A nanobody against a Kickxellaceae stress-response A/B barrel protein

The starting design was a nanobody that sat with all three CDR loops and part of its framework against a stress-response A/B barrel domain-containing protein from Kickxellaceae. All structures and binding effects described here were computed, not measured.

Target sequence: MSAAAKPFVHIVLLAVKPSAPAALVAEVERELNALAQHIPCVLSARCGRTVTQRGRQYTHGLVVELQARDQLQAYADHPAHQAVLAKIAQITGEPSLAIDF

Starting nanobody, numbered sequentially along its chain: EVQVVESGGGLVQPGGSLRLSCAASGFSLSRIGSKVAWYRQAPGNQHERVAIITLDGSTDYRDSVKGRFTISRDNAKNTGYLQMNSLKSEDTAVYYCATIWVSPGGPSEREYYWGQGTQVTVSS

The predicted pose of the binder on its target:
């Protein structure tokens, strides 16, 4: 039985400051990678550091797949997402970029 | 081998209540990343997700059942539940339980294990 139609894709690029504490950066990476385990509408979530020089100022990528477009607000408001957003604000010095499709 | 068995379906009058059970074996509902979901399918319609619950208790419900249906899980009994109150004729469907595992930091892969379904009929 099929569980979902076409998932909604949310891509974020993060510009982590060089001065950010390494332990906090690792904590953010871990929490972003666990989003699908805590948030019902998240089908998958993967966060990683860039391994090439092509990302300009951005150091990290996040790819999140949601059940549907109309669940983006539920994702945004979920406590697990809000908690990691607060930590992201501590380790970044400029706005993140997001692409949705 | 993972097996999922639904029970608790039946015939009920509008306004009535039913409690569905979802017994899992070969898969632990205490596993980190596990979710329990209920889906339904009426004749001639596509499958739709009714409710889902994560290990840490976060839930999401289809709008048409909010306030009437409650999903829960008893990890010690390896069993999920769907309490259905104030049933309406449009709730008539075969209800399927899915136990789901989602990897941390993983690709888009998810593991779904489905039961065979239990019929719910709300007769006016």
């Amino acid at each position: 039985m099929s569980a979902a139609a076409k998932p909604f894709v949310h891509i974020v690029l993060l510009a982590v400051k060089p001065s950010a504490p390494a332990a906090l950066v690792a904590e953010v990476e871990r929490e972003l990678n666990a989003l699908a385990q805590h948030i019902p509408c998240v089908l998958s979530a993967r966060c990683g550091r860039t391994v090439t020089q092509r990302g300009r100022q951005y150091t990290h990528g996040l790819v999140v797949e949601l059940q549907a477009r109309d669940q983006l607000q539920a994702y945004a408001d979920h406590p697990a997402h809000q908690a990691v957003l607060a930590k992201i604000a501590q380790i970044t010095g400029e706005p993140s970029l997001a692409i949705d499709f | 081998e993972v097996q999922v068995v639904e029970s608790g379906g039946g015939l009920v009058q509008p306004g009535g209540s039913l409690r569905l059970s979802c017994a899992a074996s070969g898969f632990s509902l205490s596993r980190i990343g596990s979710k329990v979901a209920w889906y339904r399918q009426a004749p001639g319609n596509q499958h739709e997700r009714v409710a889902i619950i994560t290990l840490d208790g976060s839930t999401d419900y289809r709008d048409s059942v909010k306030g009437r249906f409650t999903i829960s899980r008893d990890n010690a009994k390896n069993t999920g539940y769907l309490q259905m109150n104030s049933l309406k004729s449009e709730d008539t469907a075969v209800y399927y339980c899915a136990t789901i595992w989602v990897s941390p930091g993983g690709p888009s892969e998810r593991e779904y294990y489905w039961g065979q379904g239990t019929q719910v009929t709300v007769s006016s």

In CDR2, binder I52, T54, S58 and D60 gathered around target P40, while D56, S58 and D60 hydrogen-bonded to target H38, H78 and Q71, respectively. K35 of CDR1 bonded to the target backbone at A36, I39 and V42. CDR3 lay along target N33, A36 and Q37 and also reached L43 and A3, while the framework met target M1 and Q67. Each design was made by editing the best nanobody so far, the parent sequence.

The first design carried I52L, written here as I52→L, with a second edit in CDR3: I52→L + Y112→F. The old residues rested on target P40 and A3, respectively. It scored below the parent sequence. No reliable pose emerged, so neither the reshaped side chain nor the missing hydroxyl could be singled out.

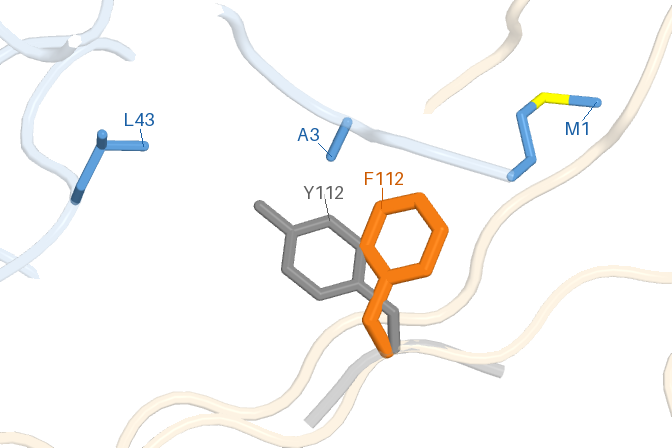
Binder Y112→F near target M1, A3 and L43, with the old side chain gray, the new one orange and target residues blue. Dashes in these pictures mark polar contacts in a single prediction; the text counts only contacts that most of the models share.

D56→K + S103→K + S108→N replaced the hydrogen-bond partner of target H38 and serines that grazed target Q37 and S44. This design was predicted to bind worse, and its placement was uncertain. Reversing the charge beside the histidine may have contributed.

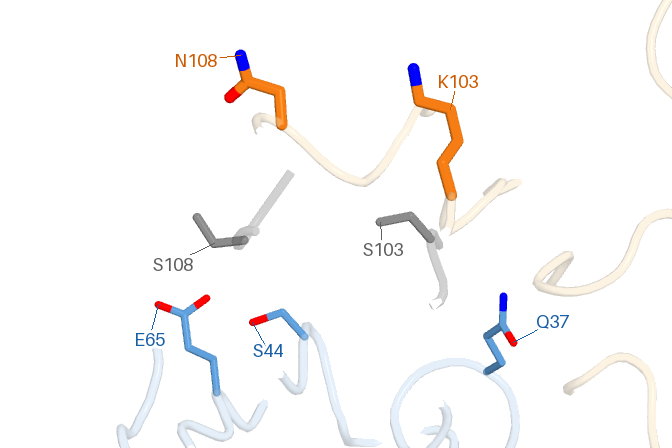
Binder S103→K + S108→N with target Q37, S44 and E65.

In S103→G + P104→V + Y112→E, the old serine brushed target Q37, the proline leaned on it, and the tyrosine lay against target A3. The design outperformed the parent sequence in silico by a wide margin, and all three edits were carried forward. Binder V104 now nestled against target N33 and A34, while G103 and E112 only skimmed target Q37 and M1. Binder D60 lost its bond to target Q71. A more flexible loop may have let valine settle onto the helix, though no edit was tested alone.

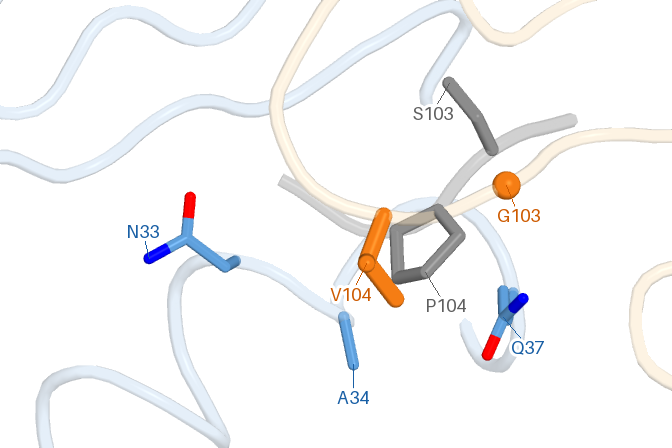
Binder S103→G + P104→V beside target N33, A34 and Q37.

Next came T54→V + G105→E + G106→H. The threonine sat on target P40, and the glycines made backbone-to-backbone hydrogen bonds with target N33 and A45. The result was expected to be a much weaker binder. It could not be placed with confidence, but losing the threonine hydroxyl or crowding the backbone near target A45 were plausible causes.

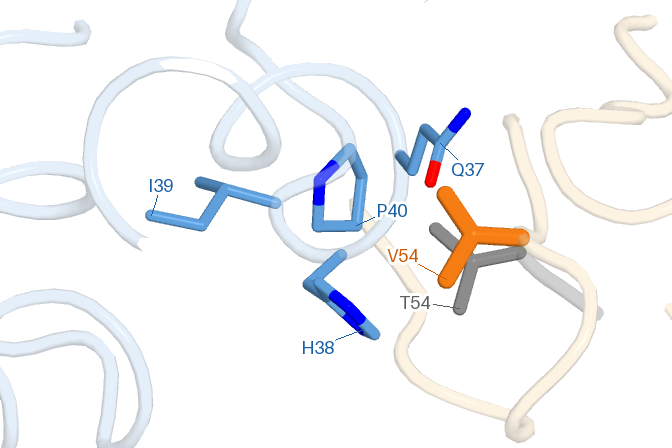
Binder T54→V with target Q37, H38, I39 and P40.

I32→N + G103→S changed two residues in glancing contact with target Q37. It scored far below the parent sequence. Both replacements still grazed that glutamine, but binder V104 lost its packing against target A34. Restoring serine may have restricted the bend that positioned the valine, although the asparagine could also have mattered.

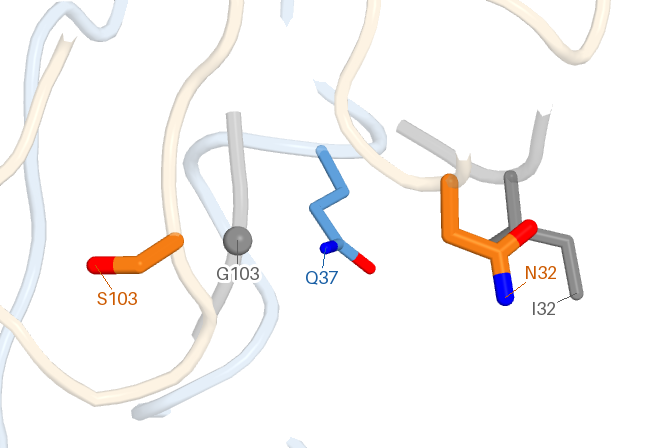
Binder I32→N + G103→S around target Q37.

With I52→T + G103→K, the edits fell on an isoleucine against target P40 and the same glycine near target Q37. Predicted binding was much worse, with no dependable pose. Threonine offered less nonpolar surface for the proline ring, and lysine may have hindered the loop's turn.

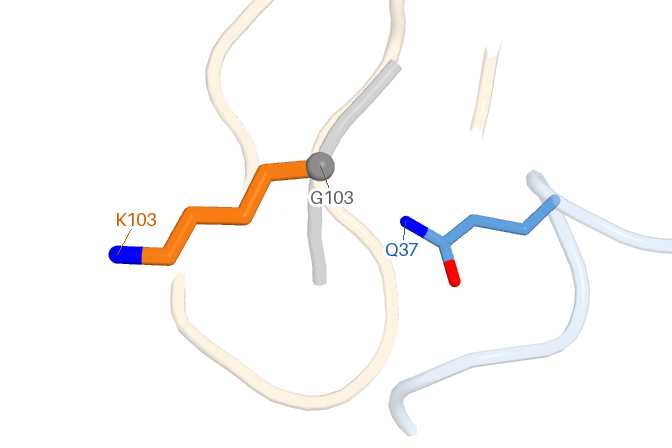
Binder G103→K next to target Q37.

G106→A + E112→L altered the glycine bonded to the backbone of target A45 and a glutamate that scarcely reached target M1. The design underperformed badly in silico. Binder A106 lacked that bond and merely brushed target R46, while L112 remained peripheral. Even a methyl group seemed enough to disturb the close approach of the backbones.

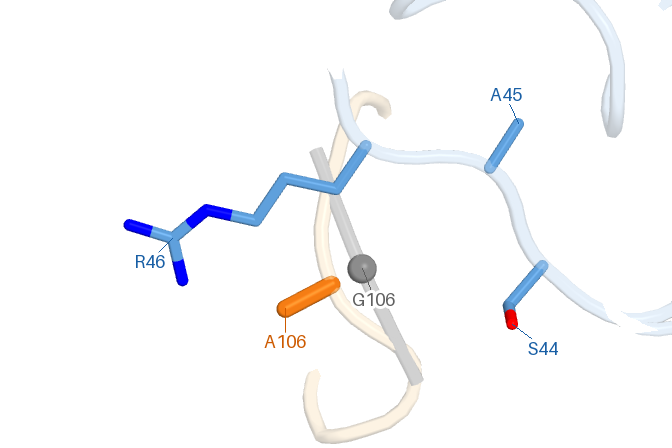
Binder G106→A alongside target S44, A45 and R46.

In G33→A + G103→Y, two glycines at the fringe of target Q37 gained side chains. This design was expected to be a far weaker binder. No trustworthy complex was obtained, so it remained an inference that these positions needed glycine's small size or backbone freedom.

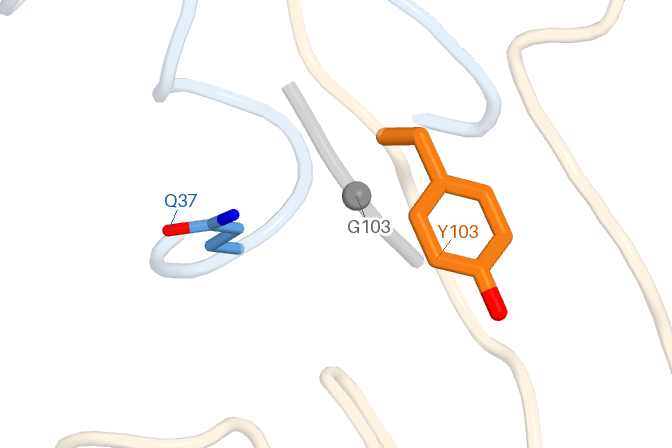
Binder G103→Y near target Q37.

I52→F + D56→Q changed the CDR2 residues that met target P40 and H38. It scored well below the parent sequence, and its pose was unresolved. The aromatic ring may have been too bulky, and the neutral amide may have suited the histidine less than a carboxylate did.

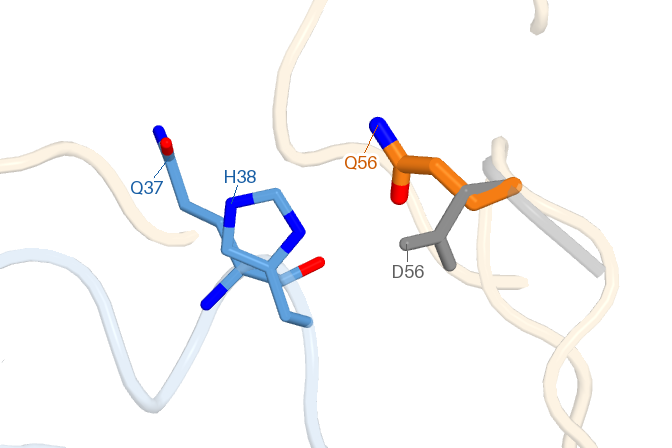
Binder D56→Q with target Q37 and H38.

I32→L + G33→F edited CDR1 neighbours that lightly touched target Q37. The design was predicted to bind far worse. Its contacts could not be assigned reliably, though a large ring in place of glycine could have distorted the loop.

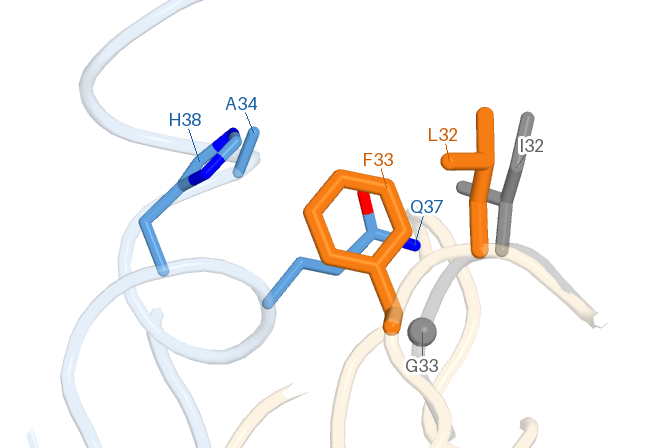
Binder I32→L + G33→F facing target A34, Q37 and H38.

I32→P + G105→R replaced that same isoleucine near target Q37 and the glycine bonded to the backbone of target N33. It scored above the parent sequence and took its place. Binder P32 still grazed target Q37, while R105 gave up the bond and only skimmed target A45 and R46. These contacts did not explain the gain, though proline may have steadied CDR1.

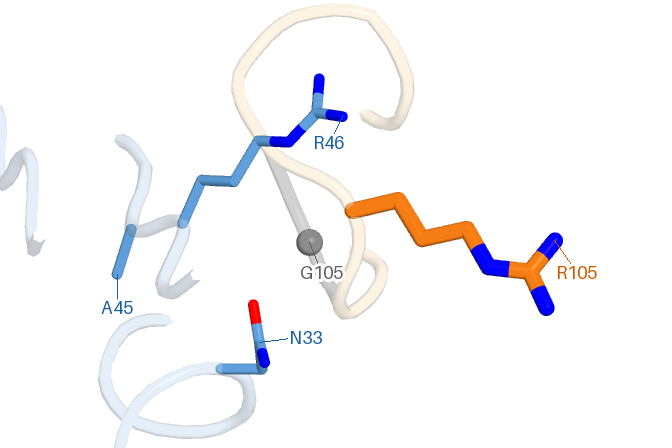
Binder G105→R among target N33, A45 and R46.

G33→A + R110→S involved a glycine at the edge of target Q37 and an arginine that both lay against target L43 and bonded to its backbone. A much weaker binder was predicted, without a convincing pose. Serine was probably too short to stand in for arginine, but the alanine had also appeared in an earlier losing design.

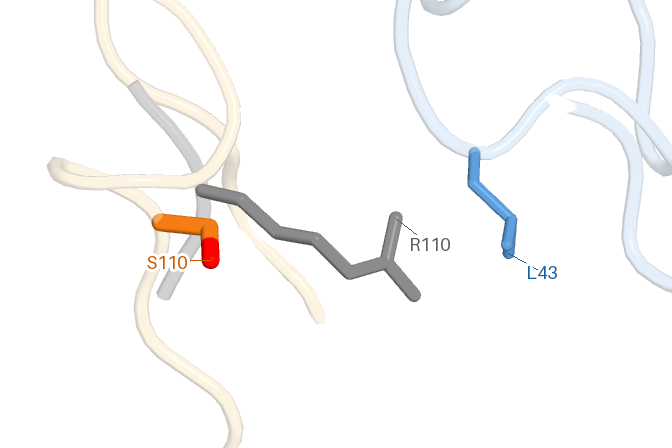
Binder R110→S beside target L43.

In R105→K + G106→I, the old arginine brushed target A45 and R46, and the glycine held the backbone bond to target A45. The design fell far below the parent sequence in silico. Binder I106 leaned on target R46 without that bond, and K105 found no lasting contact. Binder V104 traded target N33 for Q37, while V102 and P107 lost their packing on target Q37 and S44. The branched isoleucine seemed to have displaced the loop.

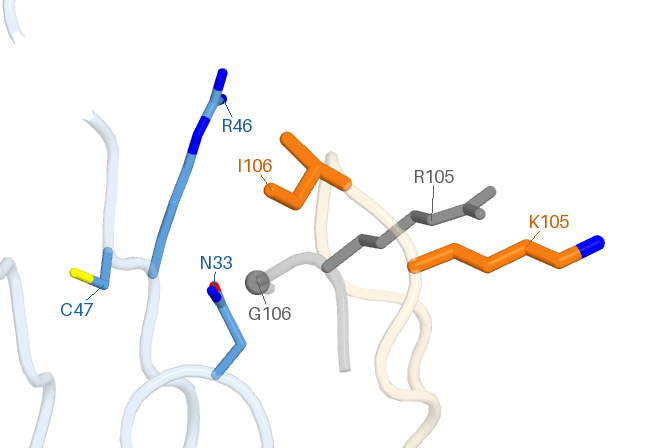
Binder R105→K + G106→I with target N33, R46 and C47.

D56→E + D60→L changed one aspartate bonded to target H38 and another resting on target P40. It was predicted to bind better and became the parent sequence. Binder E56 kept the histidine bond, and L60 covered both target P40 and C41. Leucine plausibly suited this nonpolar patch better than a charged group, although the glutamate may have shared the credit.

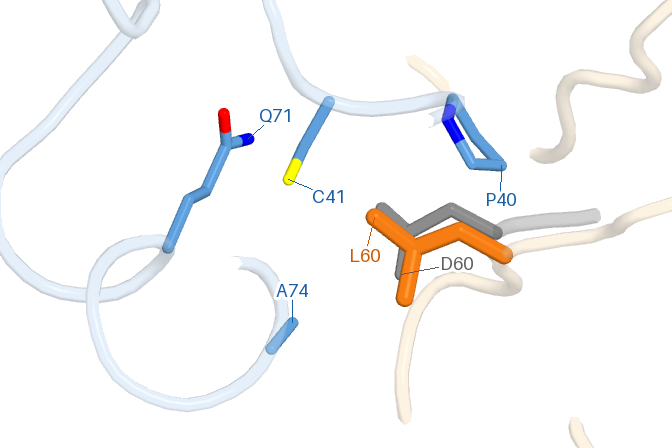
Binder D60→L with target P40, C41, Q71 and A74.

T54→I + S58→L + E112→Y replaced two small residues on target P40, the serine also bonded to target H78, and a glutamate then grazing target S2. It underperformed heavily in silico and gave no settled pose. The larger CDR2 side chains may have crowded the proline, and leucine had no hydroxyl to offer the histidine.

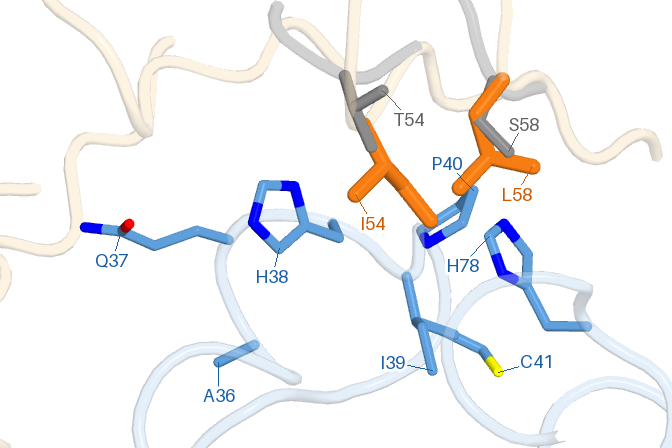
Binder T54→I + S58→L near target H38, P40, C41 and H78.

T59→R + G103→P + R110→Q altered a threonine just touching target P40, the glycine skimming target N33 and Q37, and the arginine holding target L43. This design was expected to be a much weaker binder. Binder R59 and P103 made only faint contact, and Q110 hardly reached target L43. Binder V104 lost its packing on target A34, and G106 its bond to target A45. A stiffened turn, a lost arginine anchor or both probably shifted CDR3.

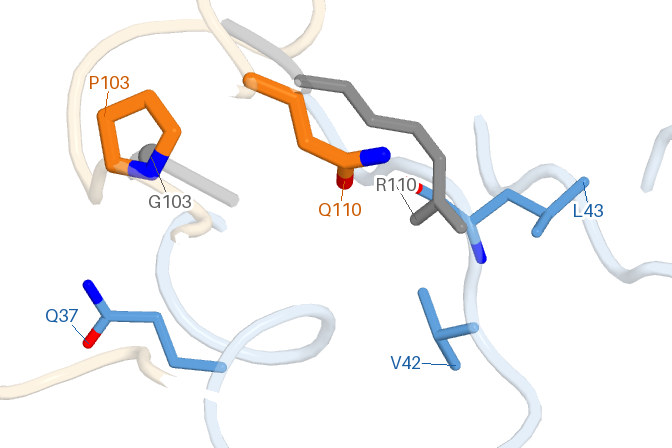
Binder G103→P + R110→Q with target Q37, V42 and L43.

The best design overall carried I32→P + D56→E + D60→L + S103→G + P104→V + G105→R + Y112→E. It was predicted to bind far better than the start, with a confidently modelled interface.

Its sequence: EVQVVESGGGLVQPGGSLRLSCAASGFSLSRPGSKVAWYRQAPGNQHERVAIITLEGSTLYRDSVKGRFTISRDNAKNTGYLQMNSLKSEDTAVYYCATIWVGVRGPSEREEYWGQGTQVTVSS

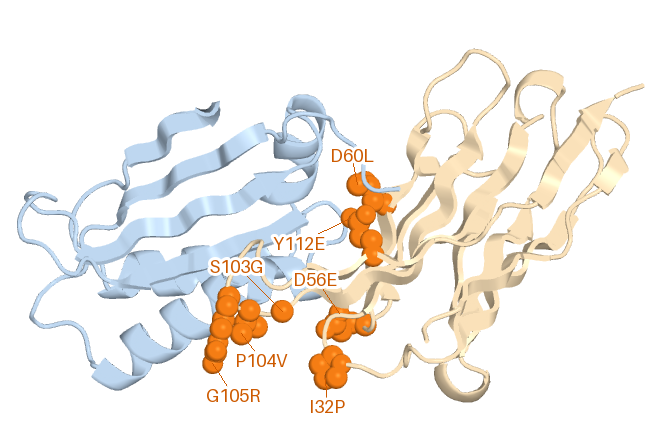
The final complex, with the target pale blue, the binder pale orange and side chains that differ from the start as orange spheres.

The predictions favored a binder that enclosed target P40 with I52, the small hydroxyl-bearing T54 and S58, and a nonpolar L60 extending to target C41. Around that patch, an acidic residue at binder position 56 met target H38, and binder S58 met target H78. The long, basic K35 and R110 of the binder bonded to the target backbone, although K35 was never varied, nor were the framework contacts with target M1 and Q67.

In CDR3, the favored arrangement placed V102 and V104 on the target helix from N33 to Q37, G106 against the backbone of target A45, and P107 on target S44. Designs that replaced binder glycines 33, 103 or 106, shortened R110, or changed I52, T54 or S58 all scored lower. Since those edits came in combinations, the caution was strongest where the pattern recurred: the predictions favored keeping those glycines, even where they made little contact themselves.